The target is a bacterial ferrous iron transporter FeoA-like domain-containing protein.

Target sequence: MSKFAAAVRSLADLIPGQRARVAAVSGPAASRNRLLEMGLTRGTVIELIRVAPLGDPIELELRGYRLSVRRAEAANVSIESA

Starting antibody Fv, numbered sequentially along each chain: VH: QVQLVQSGAEVKKPGSSVKVSCKASGGSSSSGQRSWVRQAPGQGLEWMGWILPGYGVTNYAQKFQGRVIITADESSNTAYMELNSLKSEDTAVYYCAKLGLKYDDDDYDVYGDGLAIWGQGTMVTVSS VL: DIVLTQTPLSLPVSLGDQASISCRSSQSVVDDNGDTLLHWYLQKPGQSPKLLIYKVSNRASGVPDRFSGSGSGTDFTLKISRVEAEDLGVYFCSQGVNFMRVTFGAGTKLELK

In silico complex, binder last:
Amino acid sequence: MSKFAAAVRSLADLIPGQRARVAAVSGPAASRNRLLEMGLTRGTVIELIRVAPLGDPIELELRGYRLSVRRAEAANVSIESA
Amino acid sequence: QVQLVQSGAEVKKPGSSVKVSCKASGGSSSSGQRSWVRQAPGQGLEWMGWILPGYGVTNYAQKFQGRVIITADESSNTAYMELNSLKSEDTAVYYCAKLGLKYDDDDYDVYGDGLAIWGQGTMVTVSS
Amino acid sequence: DIVLTQTPLSLPVSLGDQASISCRSSQSVVDDNGDTLLHWYLQKPGQSPKLLIYKVSNRASGVPDRFSGSGSGTDFTLKISRVEAEDLGVYFCSQGVNFMRVTFGAGTKLELK
Repeated sequence: MSKFAAAVRSLADLIPGQRARVAAVSGPAASRNRLLEMGLTRGTVIELIRVAPLGDPIELELRGYRLSVRRAEAANVSIESA
Repeated sequence: QVQLVQSGAEVKKPGSSVKVSCKASGGSSSSGQRSWVRQAPGQGLEWMGWILPGYGVTNYAQKFQGRVIITADESSNTAYMELNSLKSEDTAVYYCAKLGLKYDDDDYDVYGDGLAIWGQGTMVTVSS
Repeated sequence: DIVLTQTPLSLPVSLGDQASISCRSSQSVVDDNGDTLLHWYLQKPGQSPKLLIYKVSNRASGVPDRFSGSGSGTDFTLKISRVEAEDLGVYFCSQGVNFMRVTFGAGTKLELK
């Protein structure tokens, strides 16, 4: 199987109303640790609430609160079906 | 290892305010969740609220809503808890705390939302 | 609000005893992910609380294997197989279901007879 045939879906690929579960967080250790400490941990259920008018940032709901993240940050969060 | 260092003890009069600082060093970013928990003399632990620094998201326990303000300065990795309209029953040790991260090759669990890292505590005494 | 009831409130022991502390929740502490967010902390005299057990049964880093947690539903137990002097202090259970409403039990003081 080609590496590219098994494309990993990321949090940045969600559309408003869509829910997902965090599978993993990637990237340099400092940014990865930041994302994990914001609650984007393996197994966390997340919903995309809305996209700002310019397409970025995106607003998520997780763990009983809302969080705005940049698409570049969200791209480092892989997801699976909730 | 991340360490949390808090500002020193304070003696306050009723009706005044106190602002306790909590600086993170030696590890993860100022964006990590920071919780505040207090403990009155001889009593148990009471959660006050938390902040996600960098995003400005705060959540307060209902008991403290309207009296507590939790803020953060991302550039200095410091979170603050301000408690207004102090009363004698606010005499307590105030702790800041943070989720711990557990790392190995395939485990980055945030201790299941457990508070793994605690500051040394700040005694605030409210007396006339 | 979820109320956590700890028993006993005071537990006198001799060193080497087995100790057992109970925490009962007024309602479910299982989150949307199916995780049971019931944790245990130890506060030694004059010190900050320290996380001991997270998610019912997982030991935090550096916690000796004489500590074990168990439970299901609303009933949870912390056991110490052989109490050592360093284990003395107050044990708190906590829950974190719905991240905004963390609560703690009243504590169980483990002390020498």

All structures and effects described here are computed predictions, and real binding may differ.

The first design combines H:L52I and H:D113W in the heavy chain with L:D32H in the light chain (residues without a prefix are the target's). The starting antibody has no reliable placement on the target, so the old residues have no contacts to compare. Predicted affinity rises sharply, and this design becomes the parent sequence. H:Ile52 in CDR-H2 rests on Met38, and L:His32 in CDR-L1 on Arg63. H:Trp113 in CDR-H3 lies against Glu37, Gly39, Thr41 and Arg63 and hydrogen-bonds to the backbone of Leu36 and Glu37. A large ring plausibly suits the neighbourhood of acidic Glu37 better than aspartate does, but no single swap can take the credit.

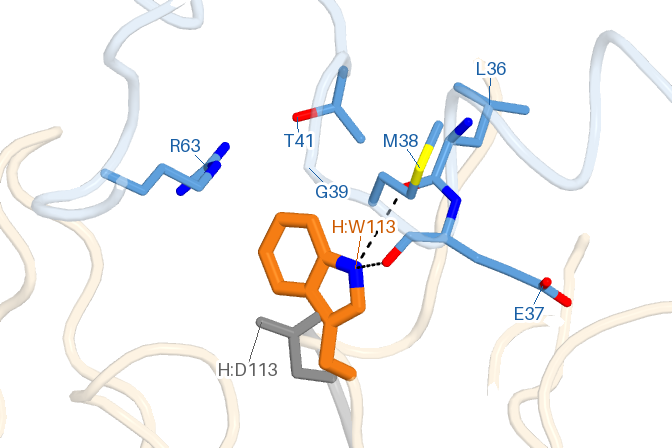
H:D113W near target residues Leu36 to Gly39, Thr41 and Arg63 (blue), with the old side chain (gray) overlaid on the pose of the new one (orange). Each close-up shows one of several predicted models, with close polar atoms joined by dashes; the text counts only contacts that most of the models share.

L:F99Y adds a hydroxyl to a CDR-L3 ring that sits against Tyr65. The swap is predicted to be very harmful. L:Tyr99 meets Gly64 instead, and the heavy chain loses contacts with Glu37 and Arg42. The site may have no comfortable place for a polar tip on the ring.

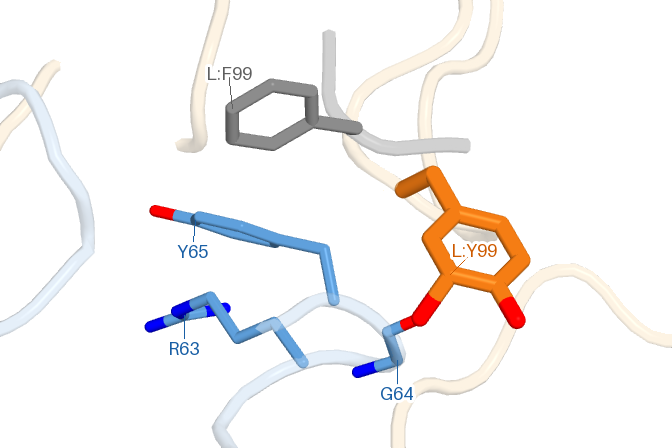
L:F99Y beside target residues Arg63, Gly64 and Tyr65.

H:Y55F removes the hydroxyl from a CDR-H2 tyrosine that touches Met38, Val69 and Glu73 and hydrogen-bonds to Glu73. Predicted binding is much weaker. The phenylalanine settles against Arg34, Leu35 and Met38, and CDR-H3 loses hydrogen bonds to Arg42 and Glu37. The bond to Glu73 probably helps hold the ring in position.

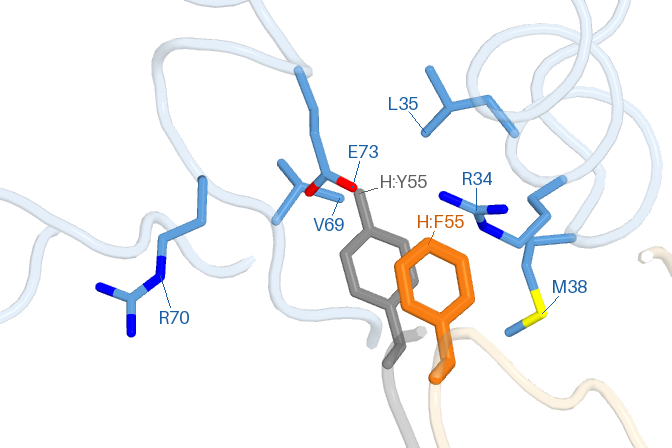
H:Y55F among target residues Arg34, Leu35, Met38, Val69 and Glu73.

The next design pairs H:S29L in CDR-H1 with H:P53L in CDR-H2, where the old residues only graze Asn33 and Arg34, respectively. It is expected to be a weaker binder. Neither leucine makes a lasting contact. H:Val57 gains Tyr65, but H:Trp113 loses its hydrogen bond to Glu37 and L:Asn33 leaves Thr44. The added hydrophobic bulk seems to find no partner.

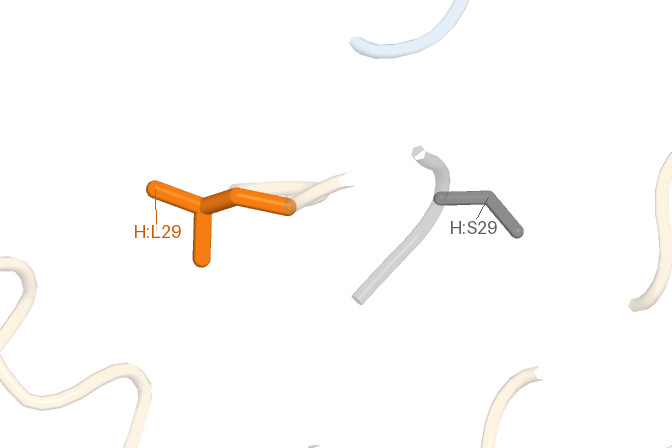
H:S29L with the old binder overlaid on the new pose and no target residue near enough to draw.

H:S29R puts a long, positive side chain in place of the same serine at the edge of Asn33. Predicted affinity falls. The arginine also only brushes Asn33, while H:Tyr108 loses a hydrogen bond to Arg32 and H:Trp113 comes off Thr41. The local contacts do not explain these more distant losses.

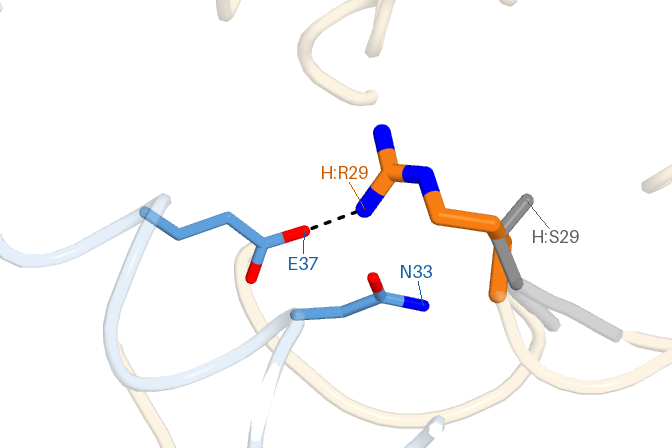
H:S29R with target residues Asn33 and Glu37.

L:D35S replaces a CDR-L1 aspartate that forms a salt bridge with Arg63. This swap is predicted to be harmful. The serine has no stable contact with the target, and the hydrogen bond from H:Trp113 to Glu37 also goes. Losing a negative partner for Arg63 is the likely cost.

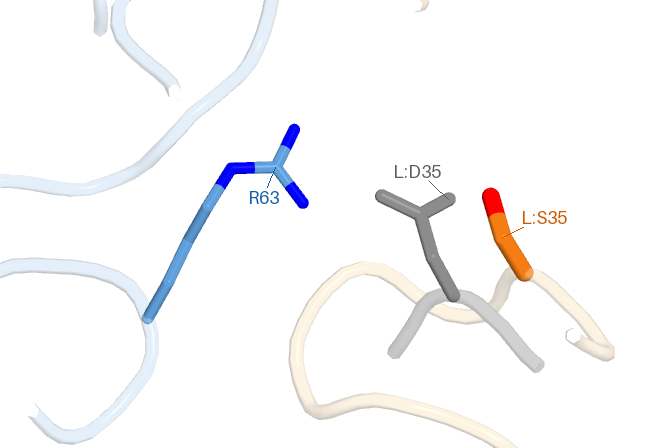
L:D35S and target residue Arg63.

H:S31N and H:Q33P come together in CDR-H1. H:Ser31 skims Ala30 and Glu37, while H:Gln33 lies against Glu37 and makes a backbone hydrogen bond with it. Predicted binding is stronger, and both swaps enter the parent sequence. H:Asn31 just reaches Arg34, and H:Pro33 stays against Glu37. H:Trp50, H:Ile52 and H:Val57 now gather on Tyr65, although CDR-H3 gives up contacts with Leu36 and Arg32. Proline may stiffen the loop in a way that seats neighbouring CDR-H2 better, but the effects of the two swaps cannot be separated.

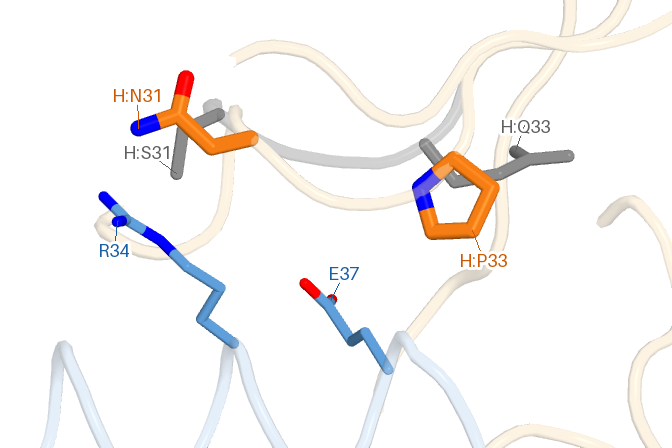
H:Q33P and H:S31N near target residues Arg34 and Glu37, with the old binder overlaid on the new pose.

H:Y55L is combined with L:N33P. In the parent sequence, H:Tyr55 now touches Arg34, Met38, Leu67 and Glu73 and keeps its hydrogen bond to Glu73. L:Asn33 lightly meets Arg21, Gly43, Thr44, Val45 and Arg63. Predicted affinity falls steeply. The leucine retains only Leu67. The proline sits on Gly43 and Thr44, H:Tyr108 regains Arg32, and L:His32 leaves Arg63. The lost tyrosine contacts are a plausible cause, though the proline may contribute.

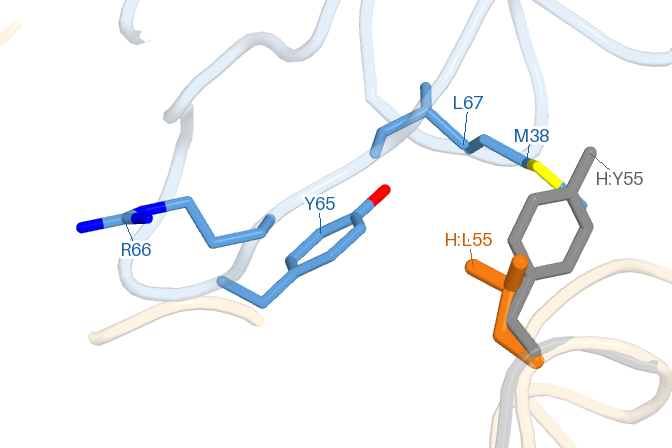
H:Y55L near target residues Met38 and Tyr65 to Leu67, with the old binder overlaid on the new pose.

Another design carries H:Y55M, H:K98H and H:Y108V. Besides the tyrosine bonded to Glu73, it changes two CDR-H3 residues: H:Lys98, which forms a salt bridge with Glu37, and H:Tyr108, which leans on Leu36. A much weaker binder is expected, and the antibody can no longer be placed with confidence. Methionine lacks the hydroxyl and histidine is mostly uncharged, so both glutamates may lose partners, but the share of each swap is unknown.

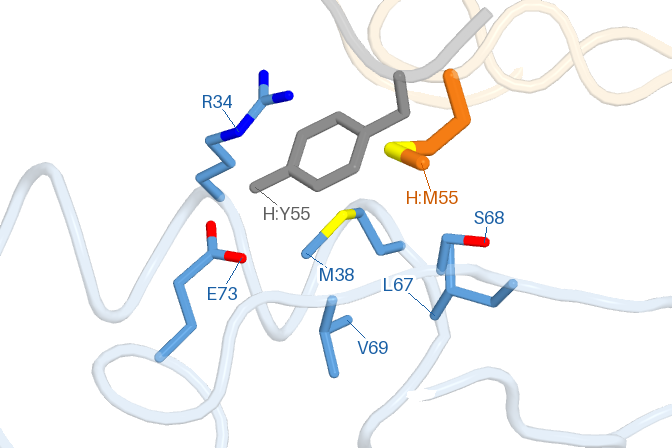
H:Y55M with target residues Arg34, Met38, Leu67 and Glu73.

H:W50Y, H:L101I and L:N33K alter three loops at once. H:Trp50 contacts Tyr65, H:Leu101 contacts Asn33 and Glu37, and L:Asn33 sits loosely near Thr44, Arg21 and Arg63. Together the swaps are predicted to be very harmful, and no dependable pose remains. A lysine near two arginines could be repelled, or the reshaped heavy-chain residues could fit poorly.

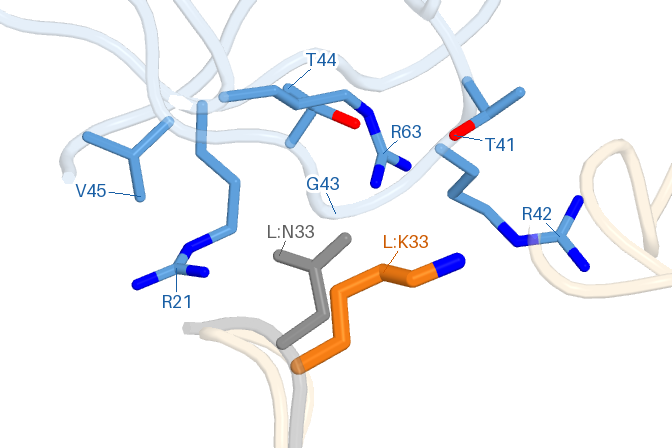
L:N33K overlaid on the parent's pose, near target residues Arg21, Thr41 to Val45 and Arg63.

H:Y55R offers a positive charge where the tyrosine spans Arg34, Met38, Leu67 and Glu73. Predicted binding is far weaker. The arginine forms a salt bridge with Glu73, hydrogen-bonds to the Ser68 backbone and touches Met38 and Leu67, but it also comes close to Arg34. Repulsion there, along with loss of the ring, probably outweighs the new bonds.

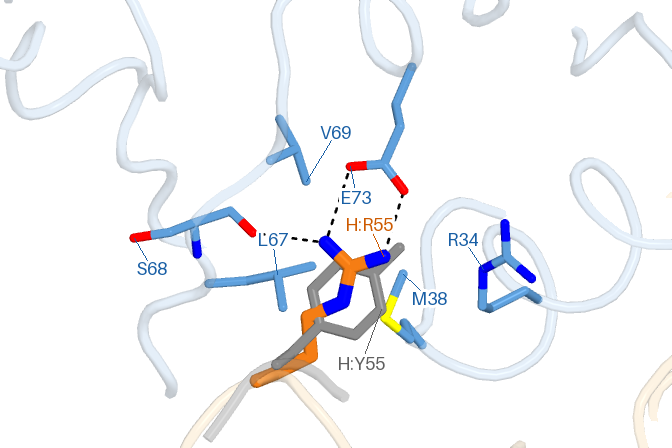
H:Y55R among target residues Arg34, Met38, Leu67, Ser68 and Glu73.

L:F99I puts a branched aliphatic side chain in place of the ring, which by now covers Met38, Gly39, Arg63 and Tyr65. Predicted affinity falls. Isoleucine keeps Arg63 and Tyr65, and neighbouring L:Met100 also meets Tyr65, but the contacts with Met38 and Gly39 disappear. Hydrophobicity alone seems insufficient without the reach of the flat ring.

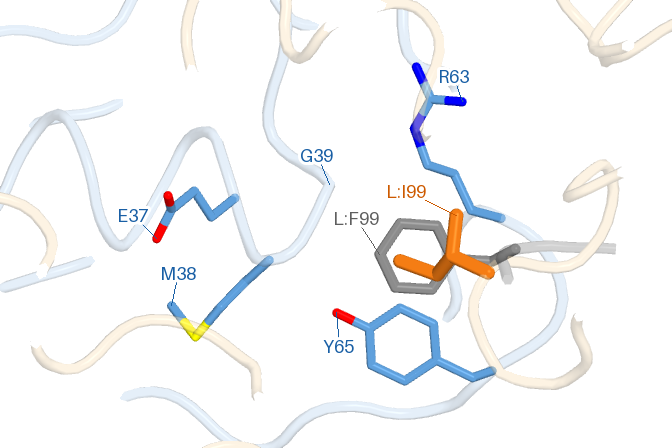
L:F99I with target residues Met38, Gly39, Arg63 and Tyr65.

H:N31P, H:Y108I and L:F99H replace, in turn, a residue grazing Arg34, a ring on Leu36, and the ring between Met38 and Tyr65. This design is expected to be a far weaker binder. Its placement is too uncertain to assign contacts. A polar histidine may suit the phenylalanine site poorly, although the other swaps could matter as much.

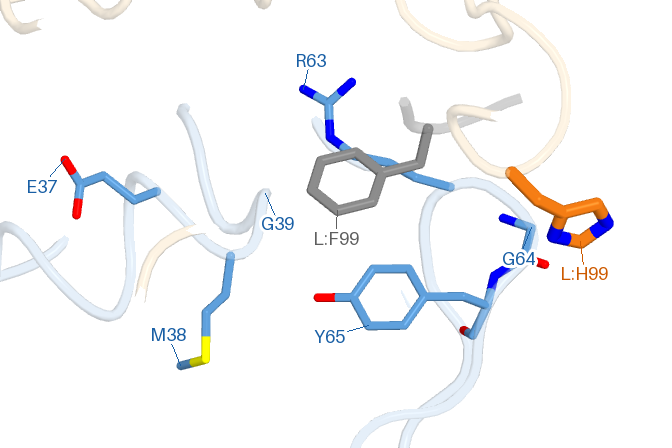
L:F99H overlaid on the parent's pose, near target residues Met38, Gly39, Arg63 and Tyr65.

H:K98A and H:L101Y change the lysine paired with Glu37 and the leucine lying on Asn33 and Glu37. Predicted affinity drops a long way, leaving no trustworthy pose. Alanine cannot make the salt bridge, and tyrosine may crowd the target's helix. Either or both could be responsible.

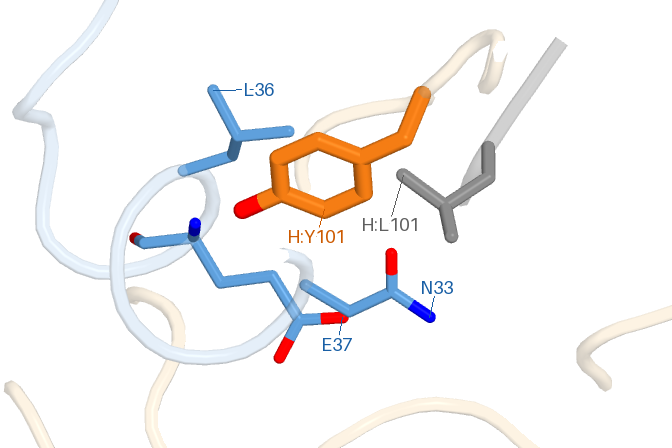
H:L101Y beside target residues Asn33, Leu36 and Glu37.

H:G32N adds a side chain to a CDR-H1 glycine in faint contact with Glu37. The swap is predicted to be very harmful, and the antibody has no well-defined position on the target. So slight a contact does not explain this. The loop may need glycine's small size or its unusual backbone angles.

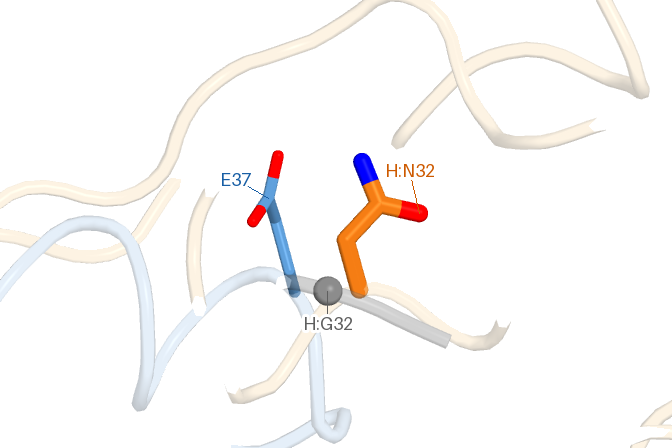
H:G32N overlaid on the parent's pose, next to target residue Glu37.

H:Y55P puts proline where the tyrosine meets Arg34, Met38, Leu67 and Glu73. Predicted binding is much weaker. Proline keeps Met38 and Leu67 but reaches neither charged residue, and H:Trp50 parts from Tyr65. It is probably too short, and it may also bend CDR-H2.

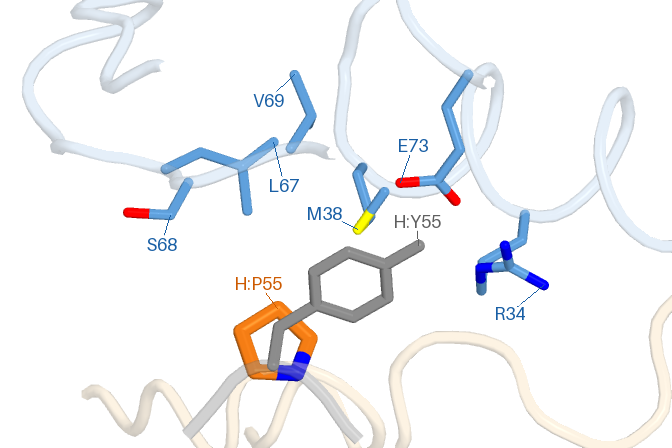
H:Y55P with target residues Arg34, Met38, Leu67 and Glu73.

L:H32D returns the CDR-L1 histidine that rests on Arg63 to the starting aspartate. Predicted affinity rises, and the swap joins the parent sequence. L:Asp32 makes no persistent contact, so direct interactions do not account for the gain. Extra negative charge in the vicinity of Arg63 may help. In this background, at least, the histidine from the first design is not needed.

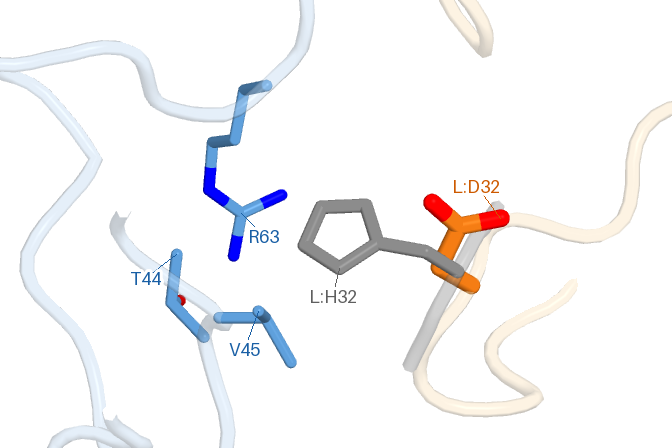
L:H32D with target residues Thr44, Val45 and Arg63.

L:F99E introduces a carboxylate where the ring lies on Met38, Gly39, Arg63 and Tyr65. The design is expected to be a much weaker binder and cannot be positioned reliably. Even with Arg63 nearby, burying a charge and giving up the ring's packing is likely too costly.

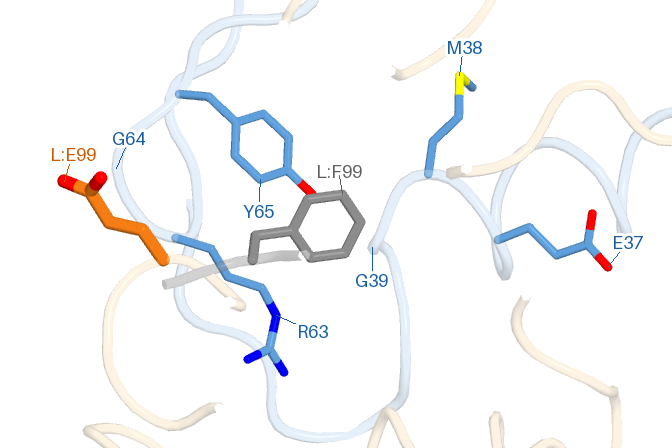
L:F99E among target residues Glu37 to Gly39 and Arg63 to Tyr65.

The best design overall carries H:S31N, H:Q33P, H:L52I and H:D113W. Its interface is modelled with confidence, and its predicted binding is far stronger than that of the starting antibody.

Final sequence: VH: QVQLVQSGAEVKKPGSSVKVSCKASGGSSSNGPRSWVRQAPGQGLEWMGWIIPGYGVTNYAQKFQGRVIITADESSNTAYMELNSLKSEDTAVYYCAKLGLKYDDDDYDVYGWGLAIWGQGTMVTVSS VL: DIVLTQTPLSLPVSLGDQASISCRSSQSVVDDNGDTLLHWYLQKPGQSPKLLIYKVSNRASGVPDRFSGSGSGTDFTLKISRVEAEDLGVYFCSQGVNFMRVTFGAGTKLELK

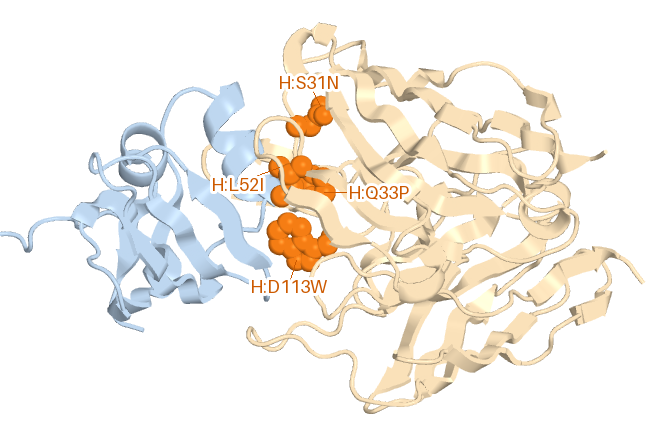
The final complex, with the target in pale blue, the binder in pale orange and side chains that differ from the start as orange spheres.

The predictions favor a binder that covers Met38, Gly39 and Tyr65 with aromatic and aliphatic side chains while supplying partners for Glu37, Arg63 and Glu73. The clearest preferences are H:Tyr55, whose uncharged ring packs on Met38 and Leu67 and which hydrogen-bonds to Arg34 and Glu73 in the final design, and L:Phe99, a nonpolar ring reaching from Met38 to Tyr65. Even exchanging tyrosine and phenylalanine is predicted to be very harmful at either site. H:Trp50, H:Ile52 and H:Val57 surround Tyr65, H:Trp113 covers Gly39, Thr41 and Arg63, and H:Pro33, H:Leu99, H:Leu101, H:Tyr103 and H:Tyr108 line the helix around Leu36 and Glu37, though none of these is tested alone.

For charge, the predictions favor an acidic CDR-L1 near Arg63, where L:Asp31 makes the salt bridge in the final design. They also support keeping H:Lys98 opposite Glu37, though it is only changed alongside other residues. They disfavor a charged replacement for either key ring, a side chain in place of H:Gly32, and added bulk at peripheral H:Ser29.